The target is a bulb-type lectin domain-containing protein from Amphimedon queenslandica.

Target sequence: MKIGKLEFSNHGYCDEGAYPSGPSVDASGIAYYNCGNRVFSVNTKGELIWKSKQLSEKGYTFETLFKQSPSLHINKNLVVSSDSDGEFIYILSMKDGSLKSSFNTTLLLSNSVITEPPILYGDNVCIIKATKYVDYFLFSLPLISEY

Starting binder sequence: GEIMLYRYRSSYLEYLEKYKDKMSKEELIATMKDMIEILEEEIKDFRKFLAKAKDPENRKMIKKMIKEDEEELKEVKRRLKEAQ

The predicted pose of the binder on its target:
Amino acid sequence: MKIGKLEFSNHGYCDEGAYPSGPSVDASGIAYYNCGNRVFSVNTKGELIWKSKQLSEKGYTFETLFKQSPSLHINKNLVVSSDSDGEFIYILSMKDGSLKSSFNTTLLLSNSVITEPPILYGDNVCIIKATKYVDYFLFSLPLISEY
Amino acid sequence: GEIMLYRYRSSYLEYLEKYKDKMSKEELIATMKDMIEILEEEIKDFRKFLAKAKDPENRKMIKKMIKEDEEELKEVKRRLKEAQ
């Protein structure tokens, strides 16, 4: 695989003061990334396709320097993102960025944070959570509306 | 399906062994008290999962994780008593 030329650079699609995640890109070249409290989708020309609503009611903190890339489930047209605190997962429509589901993963394991980008696999969301002293757990959550 | 849970890595006692000589006595005591609280909450959370789990292999794994946490908790408590 080789990296192609930069076709477009766009600096305008982020929450103010936020740092964008690395993007996830579908087969058409459409990019999806977190920046602050939203997921953004842009086309190959760098034009905004959609931006989600604010995902976390708490907002985001400037102290979070890196945001994990969202994961894509192309067959189900879903995007999965987590919040900057590693507590919530958000499942969005890949087509328009509408929020389909959210889940507070601290209900799974107290005193733990999501440490890796959530992965959509089959009908499940797989997340890795860690406690303060680096005890790591893998959770496989069915894609259902009421977590 | 149901929520499936796997312990990926367990390291509470390994953390203590790695850092015991790099902490003051006071820091070590505070760390062990913190670990006890976290382990007790983990066990509580795992018991909630076990109560809801139906798959036999999932139940077996959760029971194993609870047992492992209970053994670590016992050892951390023993070490805390020795340090005090």

Every structure here is a computed model, so each effect on binding is a prediction rather than a measurement.

What happens when the starting binder takes the substitutions M4H, R9Q and Y12P?

Result: Predicted affinity is essentially unchanged, and the starting binder remains the parent sequence. Binder positions 4 and 9 keep their backbone hydrogen bonds to target Ser140 and Tyr136, bonds that many side chains can support. Binder Pro12 gives up the tyrosine's contacts with target Thr131 and Tyr133, and binder Ser11 loses its hydrogen bonds, suggesting that these interactions are dispensable here.

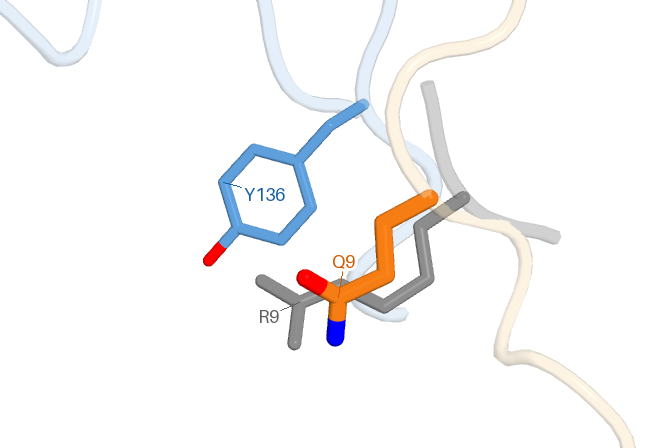
R9Q beside target Tyr136, with the old side chain gray, the new one orange and the target's residues blue. Here and below, any dashes link polar atoms that lie close in one sampled model; some don't hold up in repeat predictions, and the text doesn't count them.

How does the binder respond to D34L and D45M?

Result: The pair is predicted to diminish binding. In the parent sequence, Asp34 forms a salt bridge with target Lys132 and a hydrogen bond with Tyr133, while binder Asp45 hydrogen-bonds to the side chain and backbone of target Ser110. Hydrophobic replacements cannot reproduce those bonds, which may be why the candidate has no reliable placement on the target.

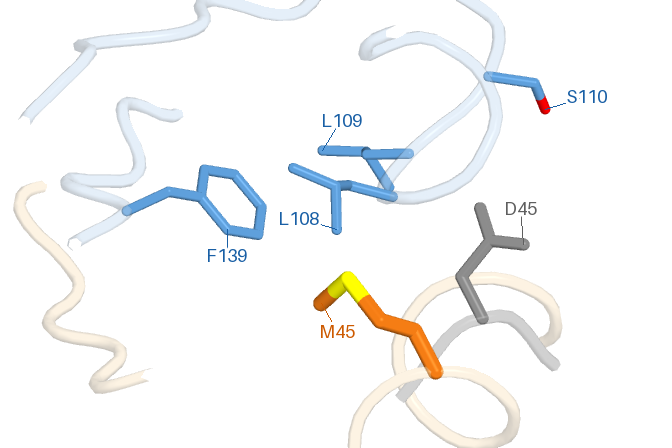
D45M near target Leu108, Leu109, Ser110 and Phe139.

What comes of combining E42K with F49A?

Result: The candidate ties with the parent sequence in silico and is not kept. Binder Lys42 turns a like-charge pairing with target Asp135 into a salt bridge, while binder Ala49 loses the phenylalanine's packing against target Leu108 and Phe139. A gain and a loss may be cancelling.

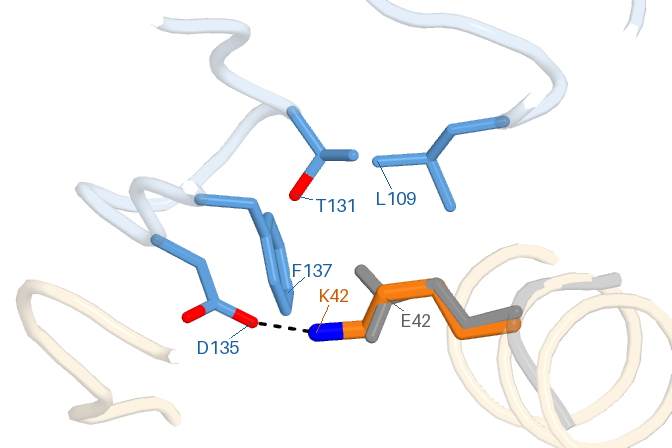
E42K among target Leu109, Thr131, Asp135 and Phe137.

Where do S11A and D34P take the design?

Result: Predicted affinity is lower, and the bound arrangement is uncertain. Binder Ala11 lacks the hydroxyl that bonds to the backbone of target Tyr133 and Val134. Binder Pro34 cannot form the salt bridge to target Lys132 and probably disturbs its own helix too.

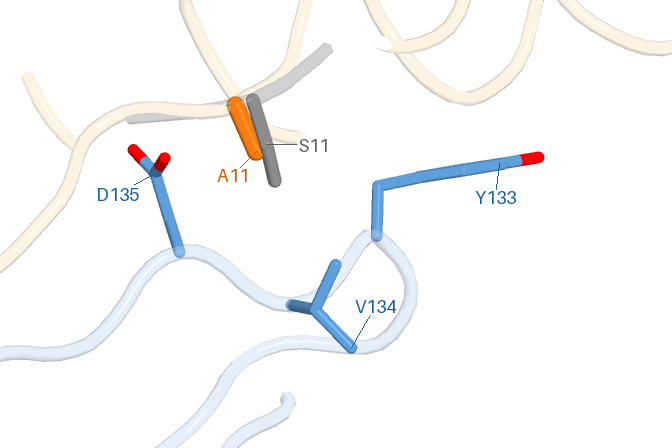
S11A beside target Tyr133, Val134 and Asp135.

What if the substitutions are S11M and F49N?

Result: Together they are predicted to boost binding, and the candidate becomes the parent sequence. Binder Met11 exchanges the serine's bonds for one from its backbone to target Asp135. Binder Asn49 replaces aromatic packing with a hydrogen bond to the backbone of target Leu108. The new bonds may outweigh the losses, which include binder Tyr8's contacts with target Tyr136, but neither substitution can be credited alone.

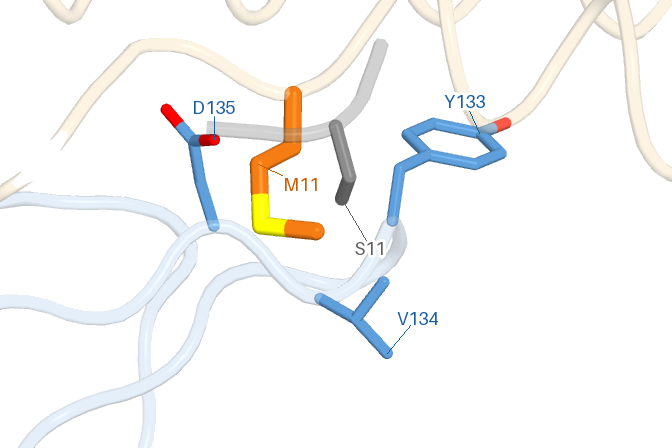
S11M beside target Tyr133, Val134 and Asp135.

How does this new parent sequence fare with S10R and T31I?

Result: The candidate underperforms in silico. Binder position 10 still only grazes target Asp135, and binder Ile31 rests against target Tyr133 as the threonine does. Binder Phe46 loses contact with target Leu109, yet the binder's strand regains contacts with target Tyr136, so the contacts offer no clear explanation.

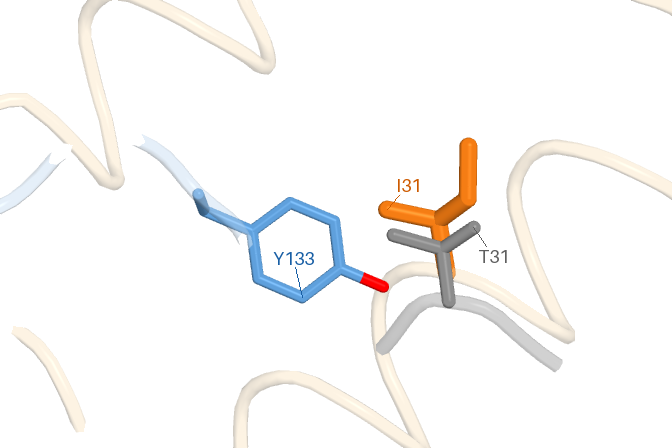
T31I next to target Tyr133.

What do E41R and D45P do in the binder's second helix?

Result: Predicted affinity is far lower, with no dependable model of the complex. In the parent sequence, both Glu41 and Asp45 hydrogen-bond to target Ser110. Removing both carboxylates probably undoes that attachment, and proline, which has no backbone amide hydrogen, may also distort the helix.

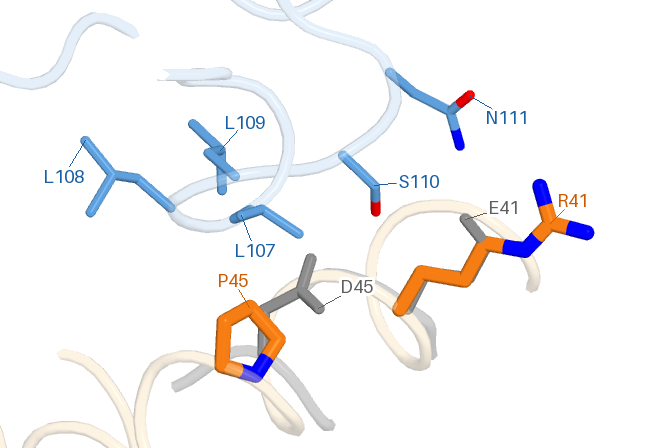
D45P and E41R along target residues Leu107 to Asn111.

What is the effect of R9M with I38T?

Result: These substitutions are predicted to diminish binding, and the candidate's position on the target is unresolved. Binder Arg9 has only a glancing contact with target Asp135, whereas binder Ile38 lies against target Tyr133. A smaller, more polar threonine may cover that ring less well, though its effect is not isolated.

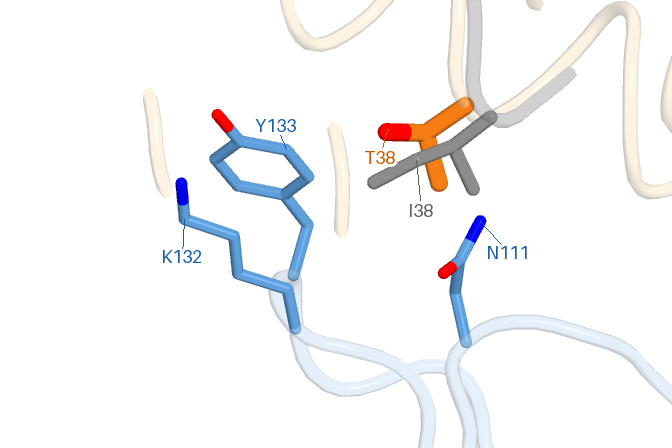
I38T near target Asn111, Lys132 and Tyr133.

How does a candidate carrying I3F and E42S compare?

Result: It underperforms in silico and cannot be placed with confidence. Binder Ile3 nestles against target Leu108 and Leu141, where a rigid ring may fit poorly. Serine at binder position 42 removes a negative charge near target Asp135, but may be too short to keep the glutamate's contact with target Leu109.

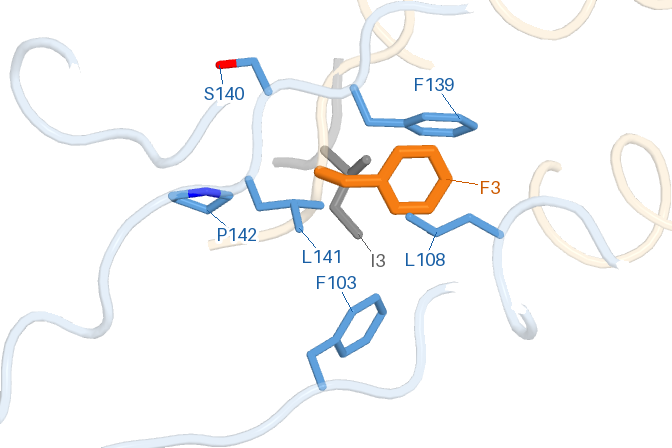
I3F among target Phe103, Leu108, Phe139 and Leu141.

What follows from R9W and D45Q?

Result: The pair is predicted to diminish binding sharply, leaving no trustworthy bound structure. Glutamine can form hydrogen bonds, but it is neutral and longer than binder Asp45, so it may not match the geometry at target Ser110. Tryptophan adds bulk where binder Arg9 merely brushes target Asp135 and could share the responsibility.

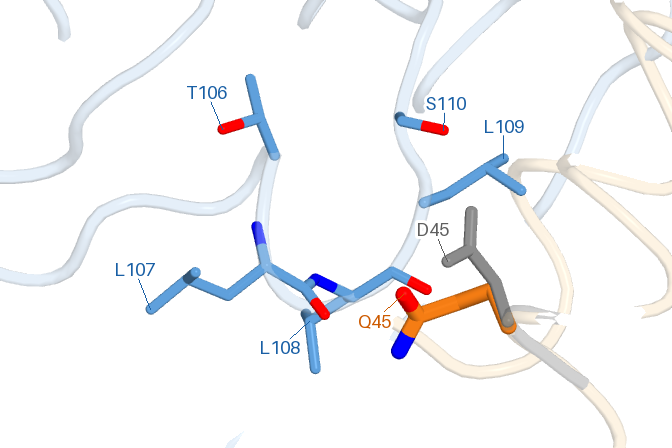
D45Q, overlaid on the parent sequence's pose, near target Leu108, Leu109 and Ser110.

What happens when Y8L, R9I and M11G reshape the binder's strand and adjoining loop?

Result: Predicted affinity is higher, and all three substitutions carry forward. Where binder Tyr8 has no persistent contact, Leu8 packs against target Ile128, Tyr136, Phe137 and Leu138. Binder Leu8 and Ile9 both form backbone hydrogen bonds with target Tyr136, and binder Gly11 adds one with target Val134. Isoleucine's preference for strands and glycine's flexibility plausibly help the two backbones pair over a longer stretch.

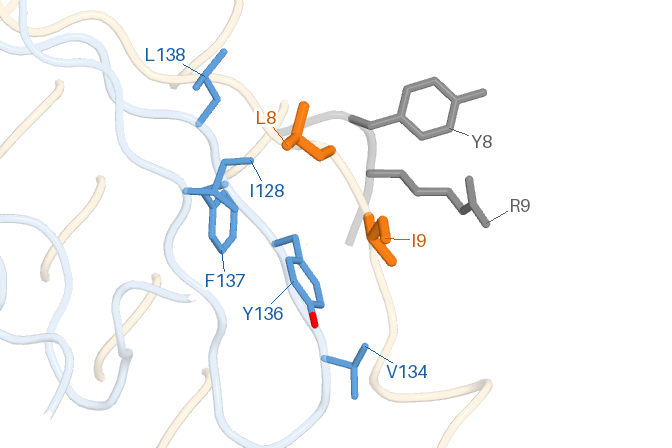
Y8L and R9I with target Ile128, Val134, Tyr136, Phe137 and Leu138.

What do I3L, L5F and K52R do on this background?

Result: The candidate underperforms in silico. Binder Leu3 keeps the isoleucine's contacts and also reaches target Phe139 and Tyr147. Binder Phe5 touches target Phe139 but loses Phe137, and binder position 52 has no lasting contact before or after. These changes do not clearly explain the decline, but they show that added contacts need not improve a prediction.

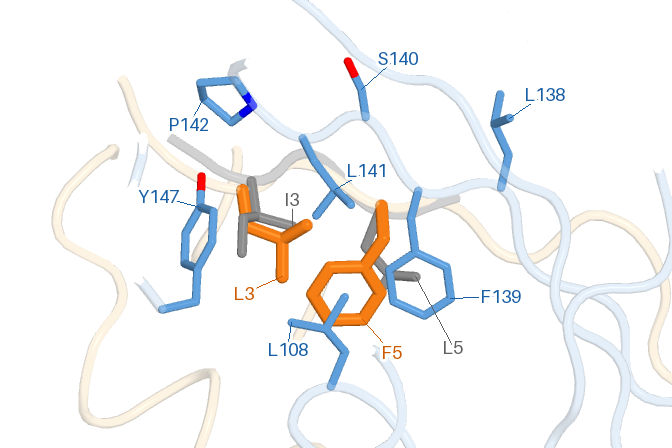
I3L and L5F near target Leu108, Phe139, Leu141 and Tyr147.

How does E42K behave when its partner is L5I?

Result: This combination is predicted to boost binding and becomes the parent sequence. Binder Lys42 again replaces a like-charge pairing with a salt bridge to target Asp135, and it also leans on target Leu109. Binder Ile5 retains target Phe139 while losing Phe137. The charge reversal is the likelier source of the gain, perhaps masked earlier by F49A, although no candidate tests it alone.

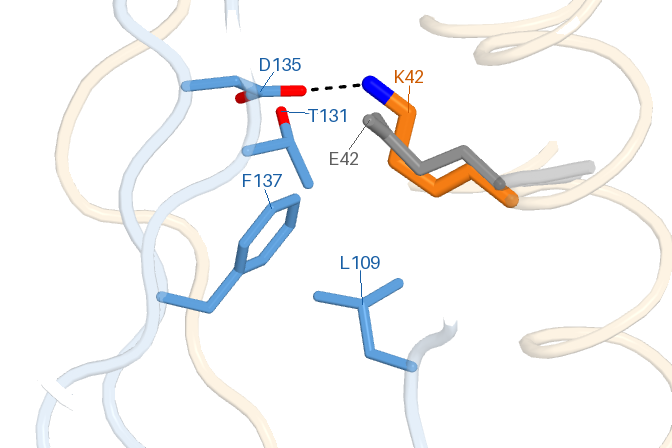
E42K with target Leu109, Thr131, Asp135 and Phe137.

Where do S10N and Y12W lead?

Result: The candidate outperforms the parent sequence in silico and takes its place. Binder Asn10, like the serine, only skims target Val134 and Asp135. Binder Trp12 stays against target Tyr133 but gives up hydrogen bonds to Thr131 and Lys132 and packing with Asp135. The broader ring may suit Tyr133, though the contacts alone do not account for the improvement.

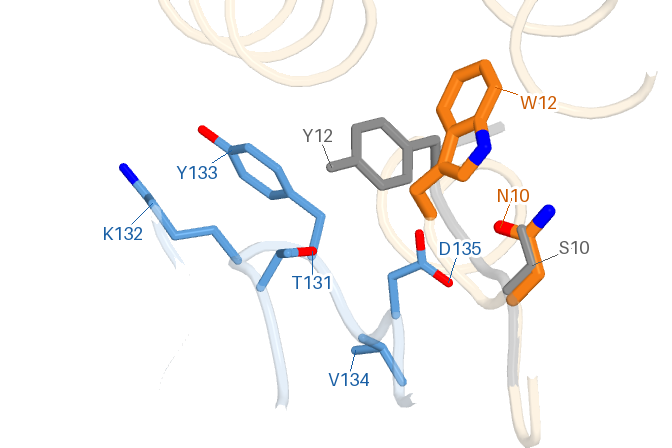
Y12W and S10N along target residues Thr131 to Asp135.

What is the combined effect of E2S, N10T and E41R?

Result: Predicted affinity is much lower. Binder positions 2 and 41 stay at the fringe of the interface, and binder Thr10 gains a hydrogen bond to target Asp135. Meanwhile, binder Leu8 loses its packing against target Ile128 and Tyr136. That indirect loss may matter more than the new bond, but the size of the drop is hard to explain.

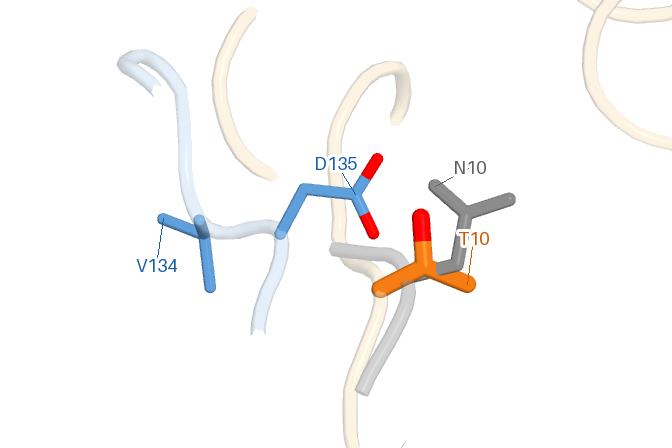
N10T beside target Val134 and Asp135.

How does the second helix take to T31V, M35I and N49L?

Result: The candidate underperforms by a wide margin in silico. Binder positions 31 and 35 both still touch target Tyr133, while binder Leu49 loses the hydrogen bond to target Leu108 and makes little contact in return. That exchange is a plausible cost. Isoleucine at 35 also favors a helix less than methionine does.

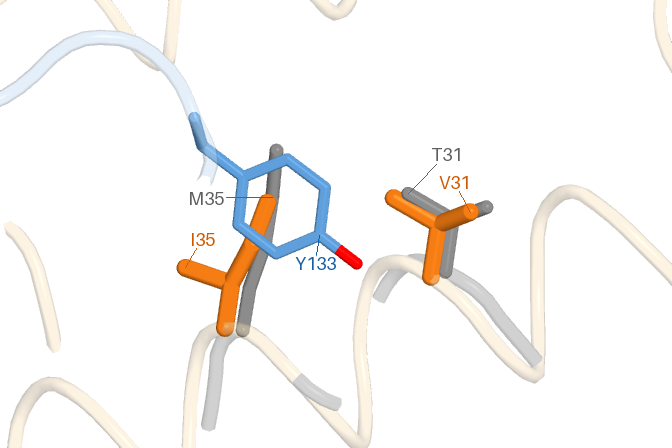
T31V and M35I around target Tyr133.

What if threonine enters twice, as M4T and G11T?

Result: Predicted binding is greatly diminished, and no convincing complex emerges. In the parent sequence, Met4 pairs its backbone with target Ser140 and packs against it, while binder Gly11 bonds to the backbone of target Val134. The loop accommodates serine and methionine in earlier designs, so threonine's branching close to the backbone may be the difficulty, though M4T could also contribute.

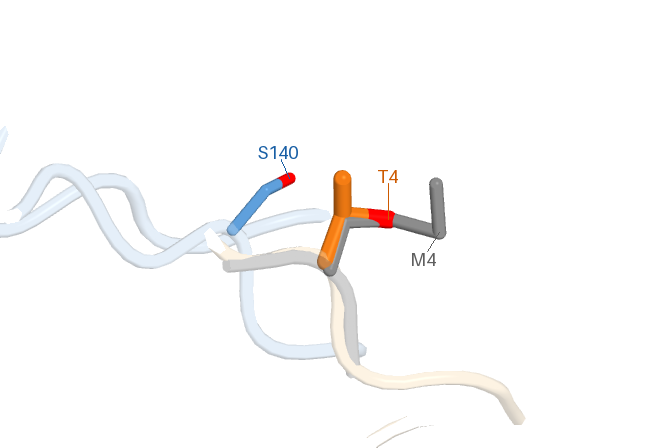
M4T next to target Ser140.

How do L8T and N49M affect the design?

Result: Predicted affinity is far lower, and the binding mode is uncertain. Threonine offers less hydrophobic surface to the patch around target Ile128 and Leu138 that binder Leu8 covers. Methionine cannot reproduce the hydrogen bond from binder Asn49 to target Leu108. Either loss could be responsible.

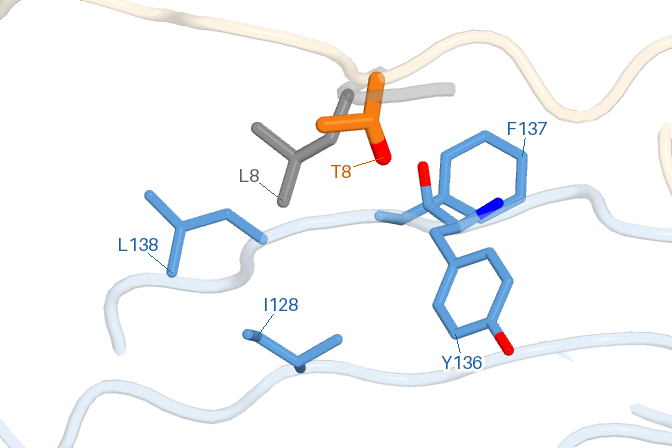
L8T, overlaid on the parent sequence's pose, with target Ile128, Tyr136, Phe137 and Leu138.

What comes of I5G together with Y15F?

Result: The candidate underperforms severely in silico, with no reliable bound position. Glycine removes the side chain that binder Ile5 sets against target Phe139 and probably loosens the strand. Binder Phe15 still has a ring to offer target Tyr133, so I5G is the more likely cause, though the two are not separated.

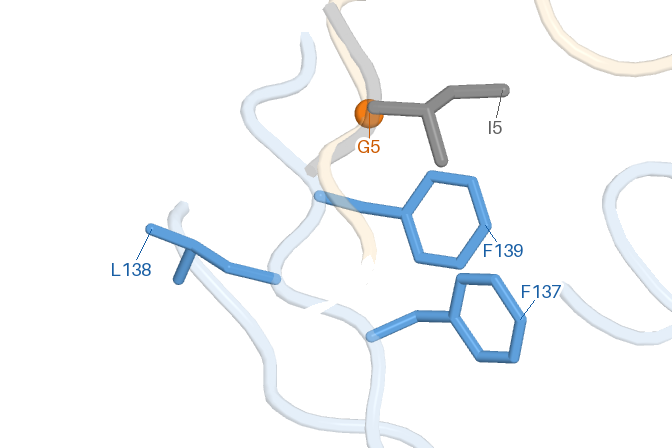
I5G near target Phe137, Leu138 and Phe139.

The best design overall carries L5I, Y8L, R9I, S10N, S11G, Y12W, E42K and F49N, and it far outperforms the starting binder in silico.

Its sequence: GEIMIYRLINGWLEYLEKYKDKMSKEELIATMKDMIEILEEKIKDFRKNLAKAKDPENRKMIKKMIKEDEEELKEVKRRLKEAQ

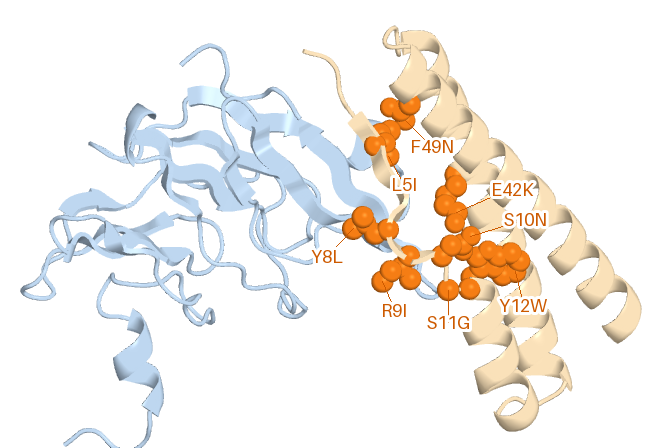
The whole final complex, with the target pale blue, the binder pale orange and the side chains that differ from the start as orange spheres.

So what does this target want from a binder? Because every candidate combines substitutions, preferences at single positions are inferences. The predictions favor a binder strand and loop whose backbone, at positions 4, 6, 8, 9 and 11, pairs with target Ser140, Leu138, Tyr136 and Val134. Aliphatic side chains suit binder positions 3, 5, 8 and 9, where they cover the target's hydrophobic residues, and glycine suits position 11. Target Tyr133 is surrounded by the binder's aromatic Trp12 and Tyr15, together with Thr31 and Met35.

Around this core, the predictions favor matched charges and short polar side chains. Binder Arg7 and Lys42 face target Asp135, and binder Asp34 faces target Lys132. Binder Asp45 hydrogen-bonds to target Ser110, and binder Asn49 to the backbone of target Leu108.

The changes to avoid in the binder are those that accompany lower predicted affinity: replacing Asp34 or Asp45, putting proline in the second helix, placing arginine at 41, exchanging Asn49 for leucine or methionine, and stripping hydrophobic bulk from positions 5 and 8.